Designing a minibinder against YciH

The surface our binder covers is one side of a helix and the strand beside it, joined by a short loop. It offers exposed hydrophobic side chains, backbone groups open to hydrogen bonding, and charged residues around the rim. It belongs to YciH, a stress response translation initiation inhibitor from Opitutae.

The target sequence is: MGRVEIRREKAGRGGKTVTTLQAFATHLPQSQLERLCYDLKKHCACGGTRKERTIELQGDVRERAFAFLLQRGFAPVRSGG

Our starting minibinder, 84 residues long, is: MTERERRRRERLMALAREALRQGSGALRDEVIRAFREFVEAIPIGDRSPALNRRYGNYLARIIDAKTLEEYLSAVREALADLEQ

In silico complex, binder last:
């Protein structure tokens, strides 16, 4: 499943907190990333979207996303703040 | 095992033991952080999907626990695994 980076960022001019997942292994097809995005939104009880190979989740859900990705066999790492 | 991984494993175990001694959720955030930092210190070549799923299950149970007993049970089981 591979390494994935988890970051906390401020989105837009409003500065709302988001959690981004990026640097997914290149062999993962976009259809799997879309399914993962759907599952993450349900697991973390948050909104979110996928833009190409980046998943953005509303709020600071880094802990839940980390645990969920780990449960799915990924190797998550936190980067940034 | 690298020195970084060993230190973080030891820190997690110490926090887990203290959480169990207290019998409370006061150290929940510290345990969660220490667990994540320990997992991140495992070299990528040693992080098999099976290992990731096992640690992920413990961590998810700690994060999502709805009662003190669910939390302490997850911490206890994770600590027992780490002590092997």
């Amino acid at each position: 499943m591979g390494r994935v980076e988890i970051r906390r960022e401020k989105a837009g001019r409003g500065g709302k907190t988001v959690t981004t997942l990026q640097a997914f292994a290149t062999h993962l097809p976009q259809s799997q990333l879309e399914r993962l995005c759907y599952d993450l939104k349900k697991h973390c009880a948050c909104g979110g979207t996928r833009k190409e190979r980046t998943i953005e989740l509303q709020g600071d859900v880094r802990e839940r996303a980390f645990a969920f990705l780990l449960q799915r066999g990924f190797a998550p790492v936190r980067s940034g703040g | 095992m690298t020195e970084r991984e060993r230190r973080r494993r030891e820190r997690l175990m110490a926090l887990a033991r203290e959480a169990l001694r207290q019998g409370s959720g006061a150290l929940r955030d510290e345990v969660i952080r220490a667990f994540r930092e320990f997992v991140e210190a495992i070299p990528i070549g040693d992080r098999s999907p099976a290992l990731n799923r096992r640690y992920g299950n413990y961590l998810a149970r700690i994060i999502d626990a709805k009662t003190l007993e669910e939390y302490l049970s997850a911490v206890r089981e994770a600590l027992a695994d780490l002590e092997q």

The structures here are all models, so read every effect on binding as a prediction and never as a measurement. The binder meets the target with its second and third helices and the loop between them. Each candidate is made from the parent sequence, meaning the best design so far, and is compared with it.

We begin with L59I/A60Q, in the third helix. The binder's Leu59 rests against the target's Phe66 and Ala67, and its Ala60 against Gln71. The calculation disfavors the pair. Ile59 keeps Ala67 but loses Phe66, while Gln60 reaches to the target's His43 and forms a hydrogen bond. That bond may be poor compensation for lost hydrophobic packing, though we cannot separate the two edits.

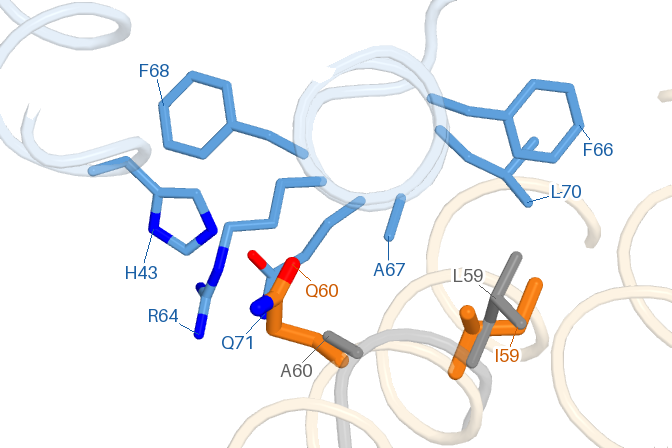
L59I/A60Q near the target's His43, Phe66, Ala67 and Gln71, with old side chains gray, new ones orange and target residues blue. Only one of the repeated predictions is pictured each time, with dashes for its possible hydrogen bonds; some don't hold up in repeat predictions, and the text doesn't count them.

Next is N52S. The binder's Asn52 touches the target's Leu70 and Gly73, and hydrogen bonds to the backbone of Gly73 and Phe74. This edit is favored by the calculation and enters the parent sequence. Serine keeps the packing and the bond to Phe74, giving up the bond to Gly73. Perhaps a shorter polar side chain fits this loop more comfortably, but the contacts alone do not explain the gain.

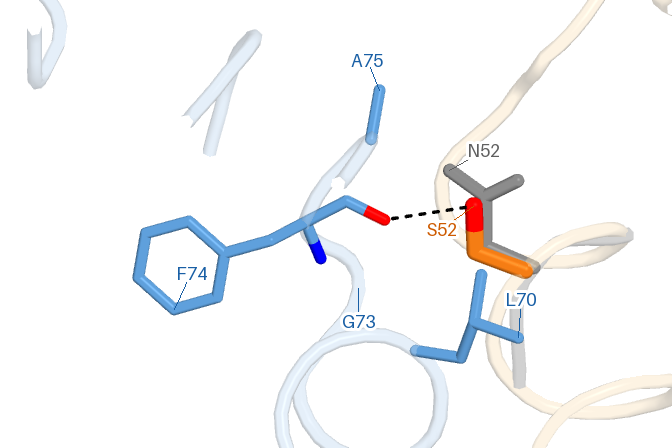
N52S beside the target's Leu70, Gly73 and Phe74.

Now consider V39L/L59K. The binder's Val39 lies against the target's Phe66 and Leu70, and Leu59 meets Phe66 from the neighboring helix. The calculation strongly disfavors this candidate, and gives no reliable placement for the binder. Lysine would bring a charge into a hydrophobic patch, and leucine would need more room than valine. Either could be responsible.

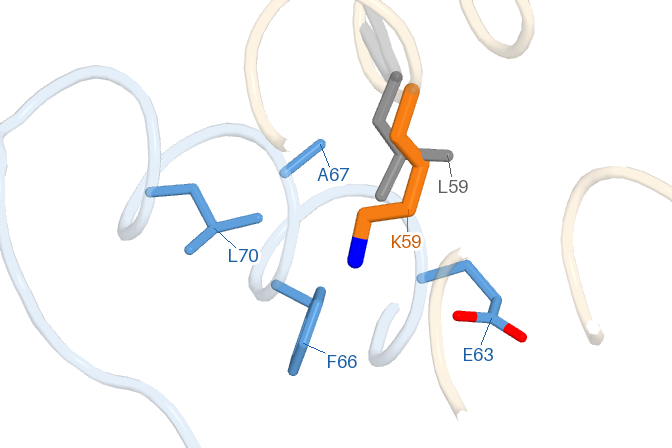
L59K laid onto the parent's pose, with the target's Glu63, Phe66, Ala67 and Leu70.

In E40W/S52R, the binder's Glu40 starts out touching the target's Phe66 and Arg78, with a hydrogen bond to the Arg78 backbone, while Ser52 holds the backbone of Phe74. The combination is heavily disfavored, and the modeled complex is too uncertain to read. Both edits put a large side chain where a backbone hydrogen bond is made, so two anchors may be disturbed at once.

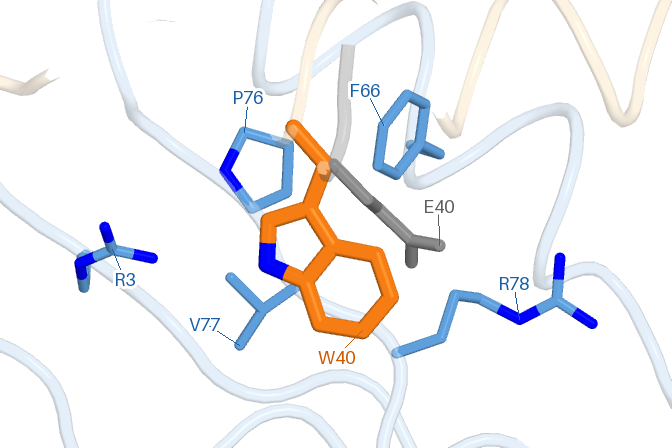
E40W near the target's Phe66, Pro76, Val77 and Arg78.

R36Y/G56M changes both helices. The binder's Arg36 touches the target's Phe66 and forms a salt bridge with Glu63, but also lies near the like charge of Arg78. The binder's Gly56 only grazes Ala67, Leu70 and Gln71. Here the calculation comes down strongly against the candidate, with no trustworthy binding geometry. Methionine may not fit where glycine faces the target helix, although tyrosine could share the blame.

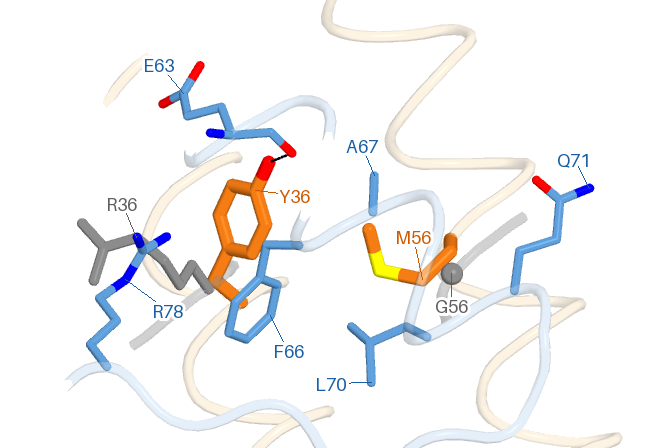
R36Y/G56M with the target's Glu63, Phe66, Ala67, Leu70, Gln71 and Arg78.

We move to the binder's loop with R47F. Arg47 lies on the target's Ala75 and hydrogen bonds to the backbone of Pro76. The calculation favors phenylalanine, and we carry it forward. The hydrogen bond goes, but the ring covers Leu70 as well as Ala75. Nearby, the binder's Ser52 trades packing on Leu70 for a bond to its backbone. Burying more of this hydrophobic surface is probably worth more than an exposed polar contact.

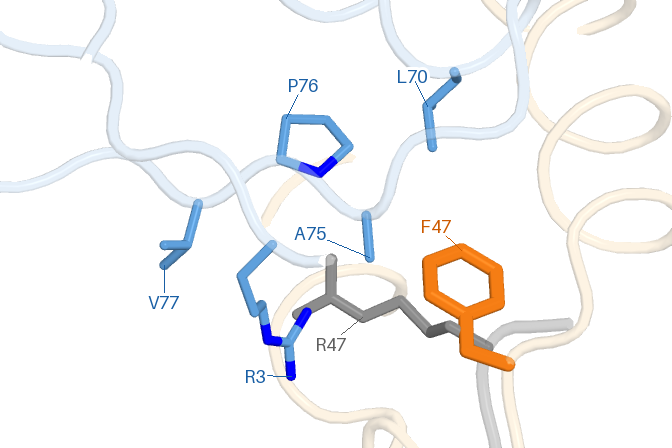
R47F near the target's Leu70, Ala75 and Pro76.

E40R reverses a charge. In the current parent sequence, Glu40 contacts the target's Phe66 and Val77 and bonds to the Arg78 backbone. Arginine is strongly disfavored by the calculation, which cannot settle on a convincing complex. Glutamate can accept a hydrogen bond from a backbone NH, whereas an arginine side chain cannot, and the new positive charge would also sit near the target's Arg78.

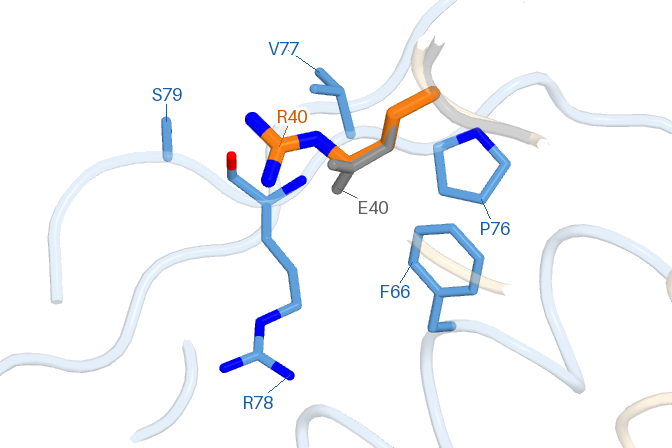
E40R laid onto the parent's pose, with the target's Phe66, Val77 and Arg78.

With A60F, we replace a binder alanine that makes only glancing contact with the target's Ala67 and Gln71. The calculation disfavors this by a wide margin. The ring does reach His43 and Gln71, but the binder's Ile44 loses the target's Arg3, and Ser52 loses its bond to Leu70. Those distant losses suggest that the bulky ring shifts the whole binder.

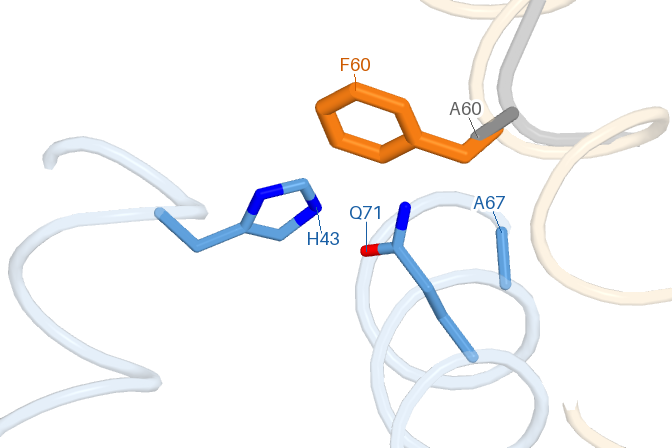
A60F beside the target's His43, Ala67 and Gln71.

Now E40W appears alone, replacing the glutamate that lies on the target's Phe66 and Val77 and bonds to the Arg78 backbone. It is sharply disfavored. Tryptophan spreads over Phe66, Pro76, Val77 and Arg78, yet the hydrogen bond is gone, and the binder's Phe47 comes away from Leu70. As with arginine, losing the acceptor is a likely cost, and broader contact does not repay it.

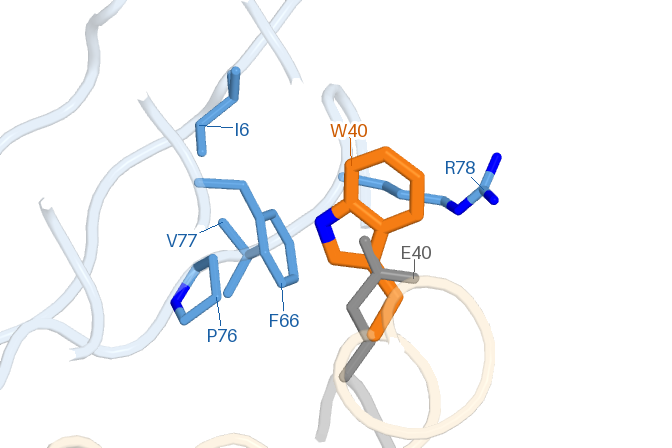
E40W among the target's Phe66, Pro76, Val77 and Arg78.

The next candidate is A60V/I63V. The binder's Ala60 just brushes the target's Ala67 and Gln71, and Ile63 sits against Glu63. This pair is favored by the calculation, and both valines join the parent sequence. Val60 now packs properly against Ala67 and Gln71, and Val63 touches the target's Arg64 as well as Glu63. Slightly more bulk at one site and slightly less at the other may seat the helix better, but neither edit can claim the credit alone.

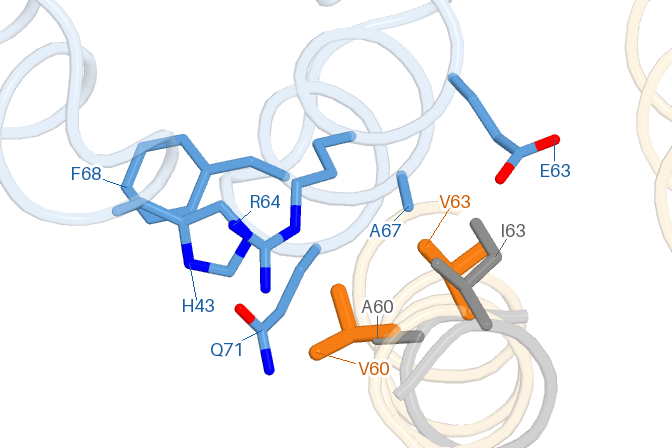
A60V/I63V with the target's Glu63, Arg64, Ala67 and Gln71.

G56A adds a single methyl group where the binder's glycine skims the target's Ala67, Leu70 and Gln71. The calculation strongly disfavors it, and no dependable pose emerges. Alanine usually stabilizes a helix better than glycine, so the likely trouble is space. The two helices seem to approach too closely here for even a methyl.

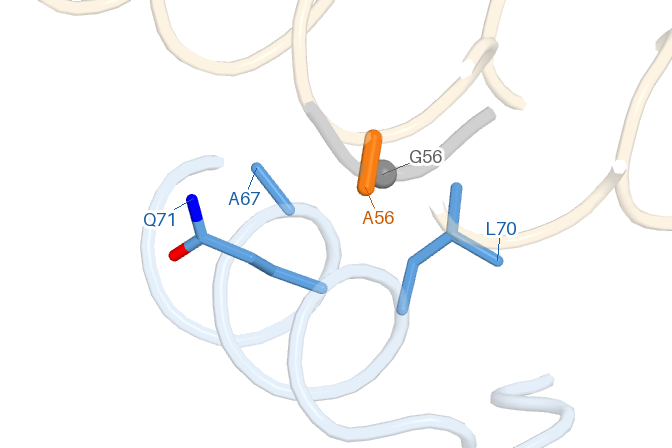
G56A facing the target's Ala67, Leu70 and Gln71.

In R36Y/D64T, the binder's Arg36 begins against the target's Phe66 and Arg78, and its Asp64 forms a salt bridge with Arg64. The result is disfavored. Tyr36 touches Glu63, Phe66 and Arg78, and the binder's Glu40 gains a salt bridge with Arg78. However, Thr64 hardly reaches Arg64, and the binder's Ile32 leaves Glu63. The lost Asp64 salt bridge is a plausible cost, though tyrosine may contribute.

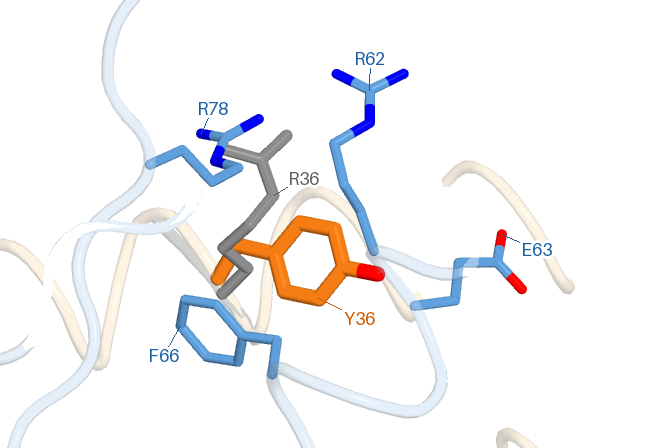
R36Y near the target's Glu63, Phe66 and Arg78.

G56S offers a small polar side chain in place of the glycine that lightly touches the target's Ala67, Leu70 and Gln71. Serine is strongly disfavored by the calculation, leaving the binder's position uncertain. Since alanine and serine fare alike, size seems to matter here more than polarity.

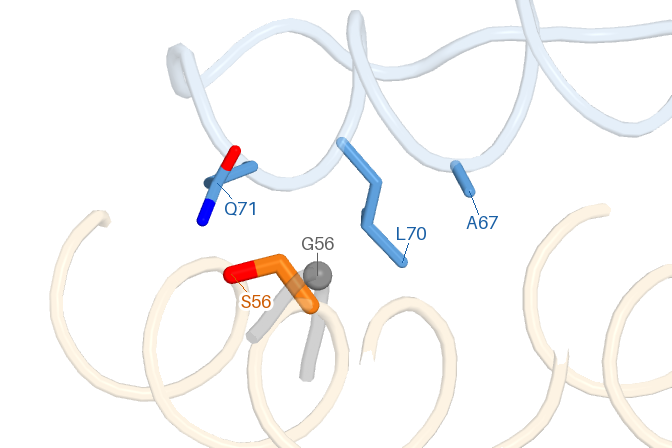
G56S opposite the target's Ala67, Leu70 and Gln71.

R36W/R53L replaces two binder arginines. Arg36 rests on the target's Phe66 and Arg78, while Arg53 only skirts the stretch from Leu70 to Gly73. The calculation disfavors this candidate heavily. Trp36 adds contact with the target's Arg62, and the binder's Glu37 and Glu40 form salt bridges with Arg78. Leu53 remains peripheral, and Ser52 loses its bond to Phe74. That loss could matter, but the contacts do not clearly account for so large a drop.

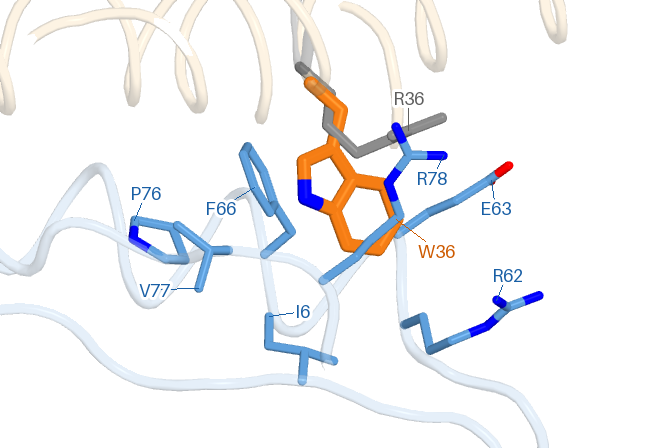
R36W with the target's Arg62, Phe66 and Arg78.

R36A trims away most of that same binder arginine, which touches the target's Phe66 and lies charge to charge with Arg78. The calculation is essentially indifferent, so the parent sequence stays. Alanine keeps Phe66 and no longer meets Arg78. Relief from repulsion may offset the lost packing, or the long side chain may simply contribute little.

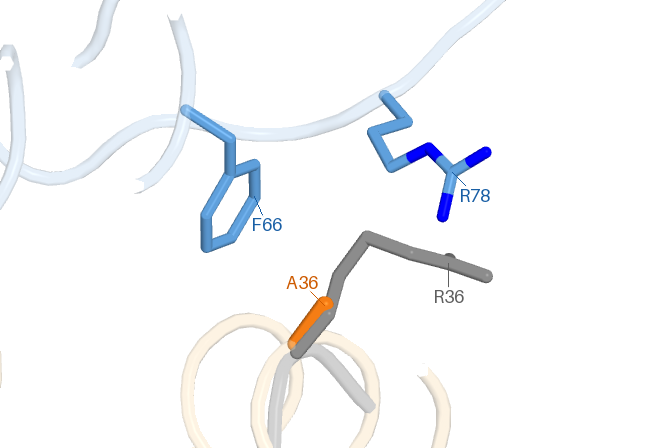
R36A beside the target's Phe66 and Arg78.

V60H changes the binder valine that nestles against the target's Ala67 and Gln71. Histidine is disfavored by a large margin, and the model offers no credible arrangement of the two proteins. Taken with phenylalanine, and more tentatively glutamine, this suggests a shallow site with room only for a compact side chain.

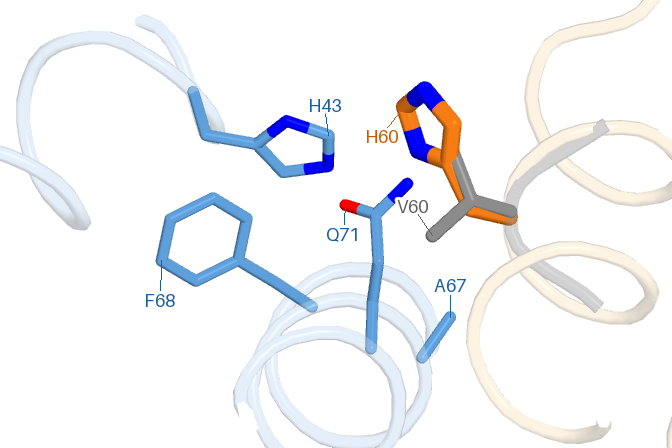
V60H laid onto the parent's pose, with the target's His43, Ala67 and Gln71.

Then comes E40Y/G56A. The binder's Glu40 bonds to the target's Arg78 backbone beside Phe66 and Val77, and Gly56 grazes the target helix around Leu70. The calculation strongly disfavors the pair, again without a reliable pose. G56A does this by itself, so we learn little about tyrosine beyond its failure to rescue the alanine.

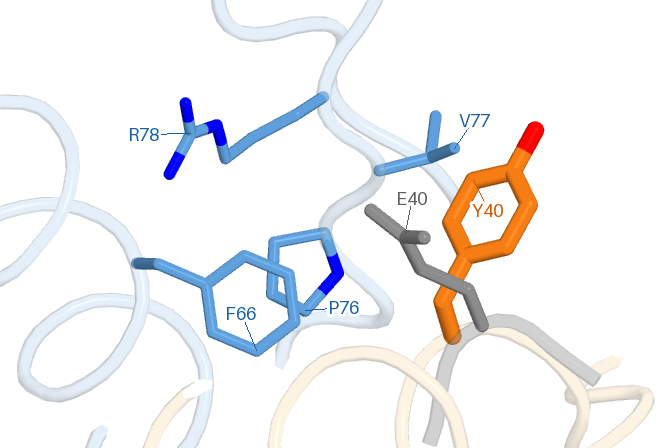
E40Y laid onto the parent's pose, with the target's Phe66, Val77 and Arg78.

The best design overall therefore carries R47F/N52S/A60V/I63V. The calculation favors it far above the start, and its predicted interface is confident.

Its sequence is: MTERERRRRERLMALAREALRQGSGALRDEVIRAFREFVEAIPIGDFSPALSRRYGNYLVRIVDAKTLEEYLSAVREALADLEQ

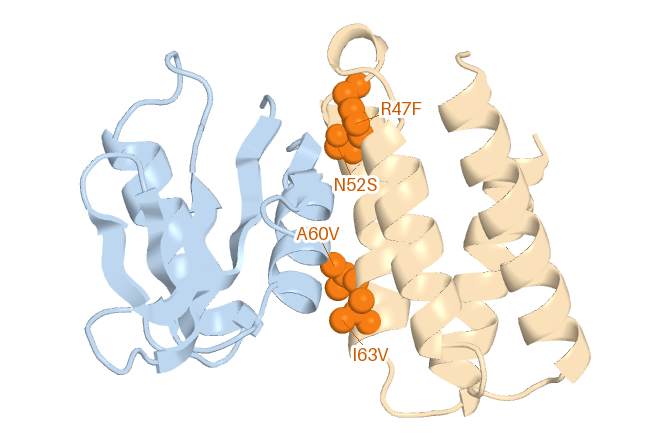
The final complex, with the target pale blue, the binder pale orange and side chains that differ from the start as orange spheres.

So what does this target want? The predictions favor hydrophobic cover over its Phe66, Ala67, Leu70 and Ala75, supplied by the binder's Val39, Leu59 and Phe47. Along the third helix they favor a close fit, with glycine at binder position 56 and compact valines at 60 and 63, the valines supported only as a pair.

Around that center, they favor polar groups that meet the target's backbone: the binder's Glu40 at Arg78, and its small Ser52 at Phe74. The modeled rim adds salt bridges from the binder's Asp64 to Arg64 and from its Arg28 to Glu63, plus a hydrogen bond from its Asn57 to Gln71, though none is tested in isolation. Binder position 36 needs no more than alanine.

The predictions argue against adding even a small side chain at binder position 56, placing a ring at 60, or exchanging Glu40 for arginine or tryptophan. Less certainly, they discourage a charge at 59 and aromatics at 36. On this surface, a larger side chain often touches more of the target while predicted binding gets worse, so look first for close fit and well-placed backbone hydrogen bonds.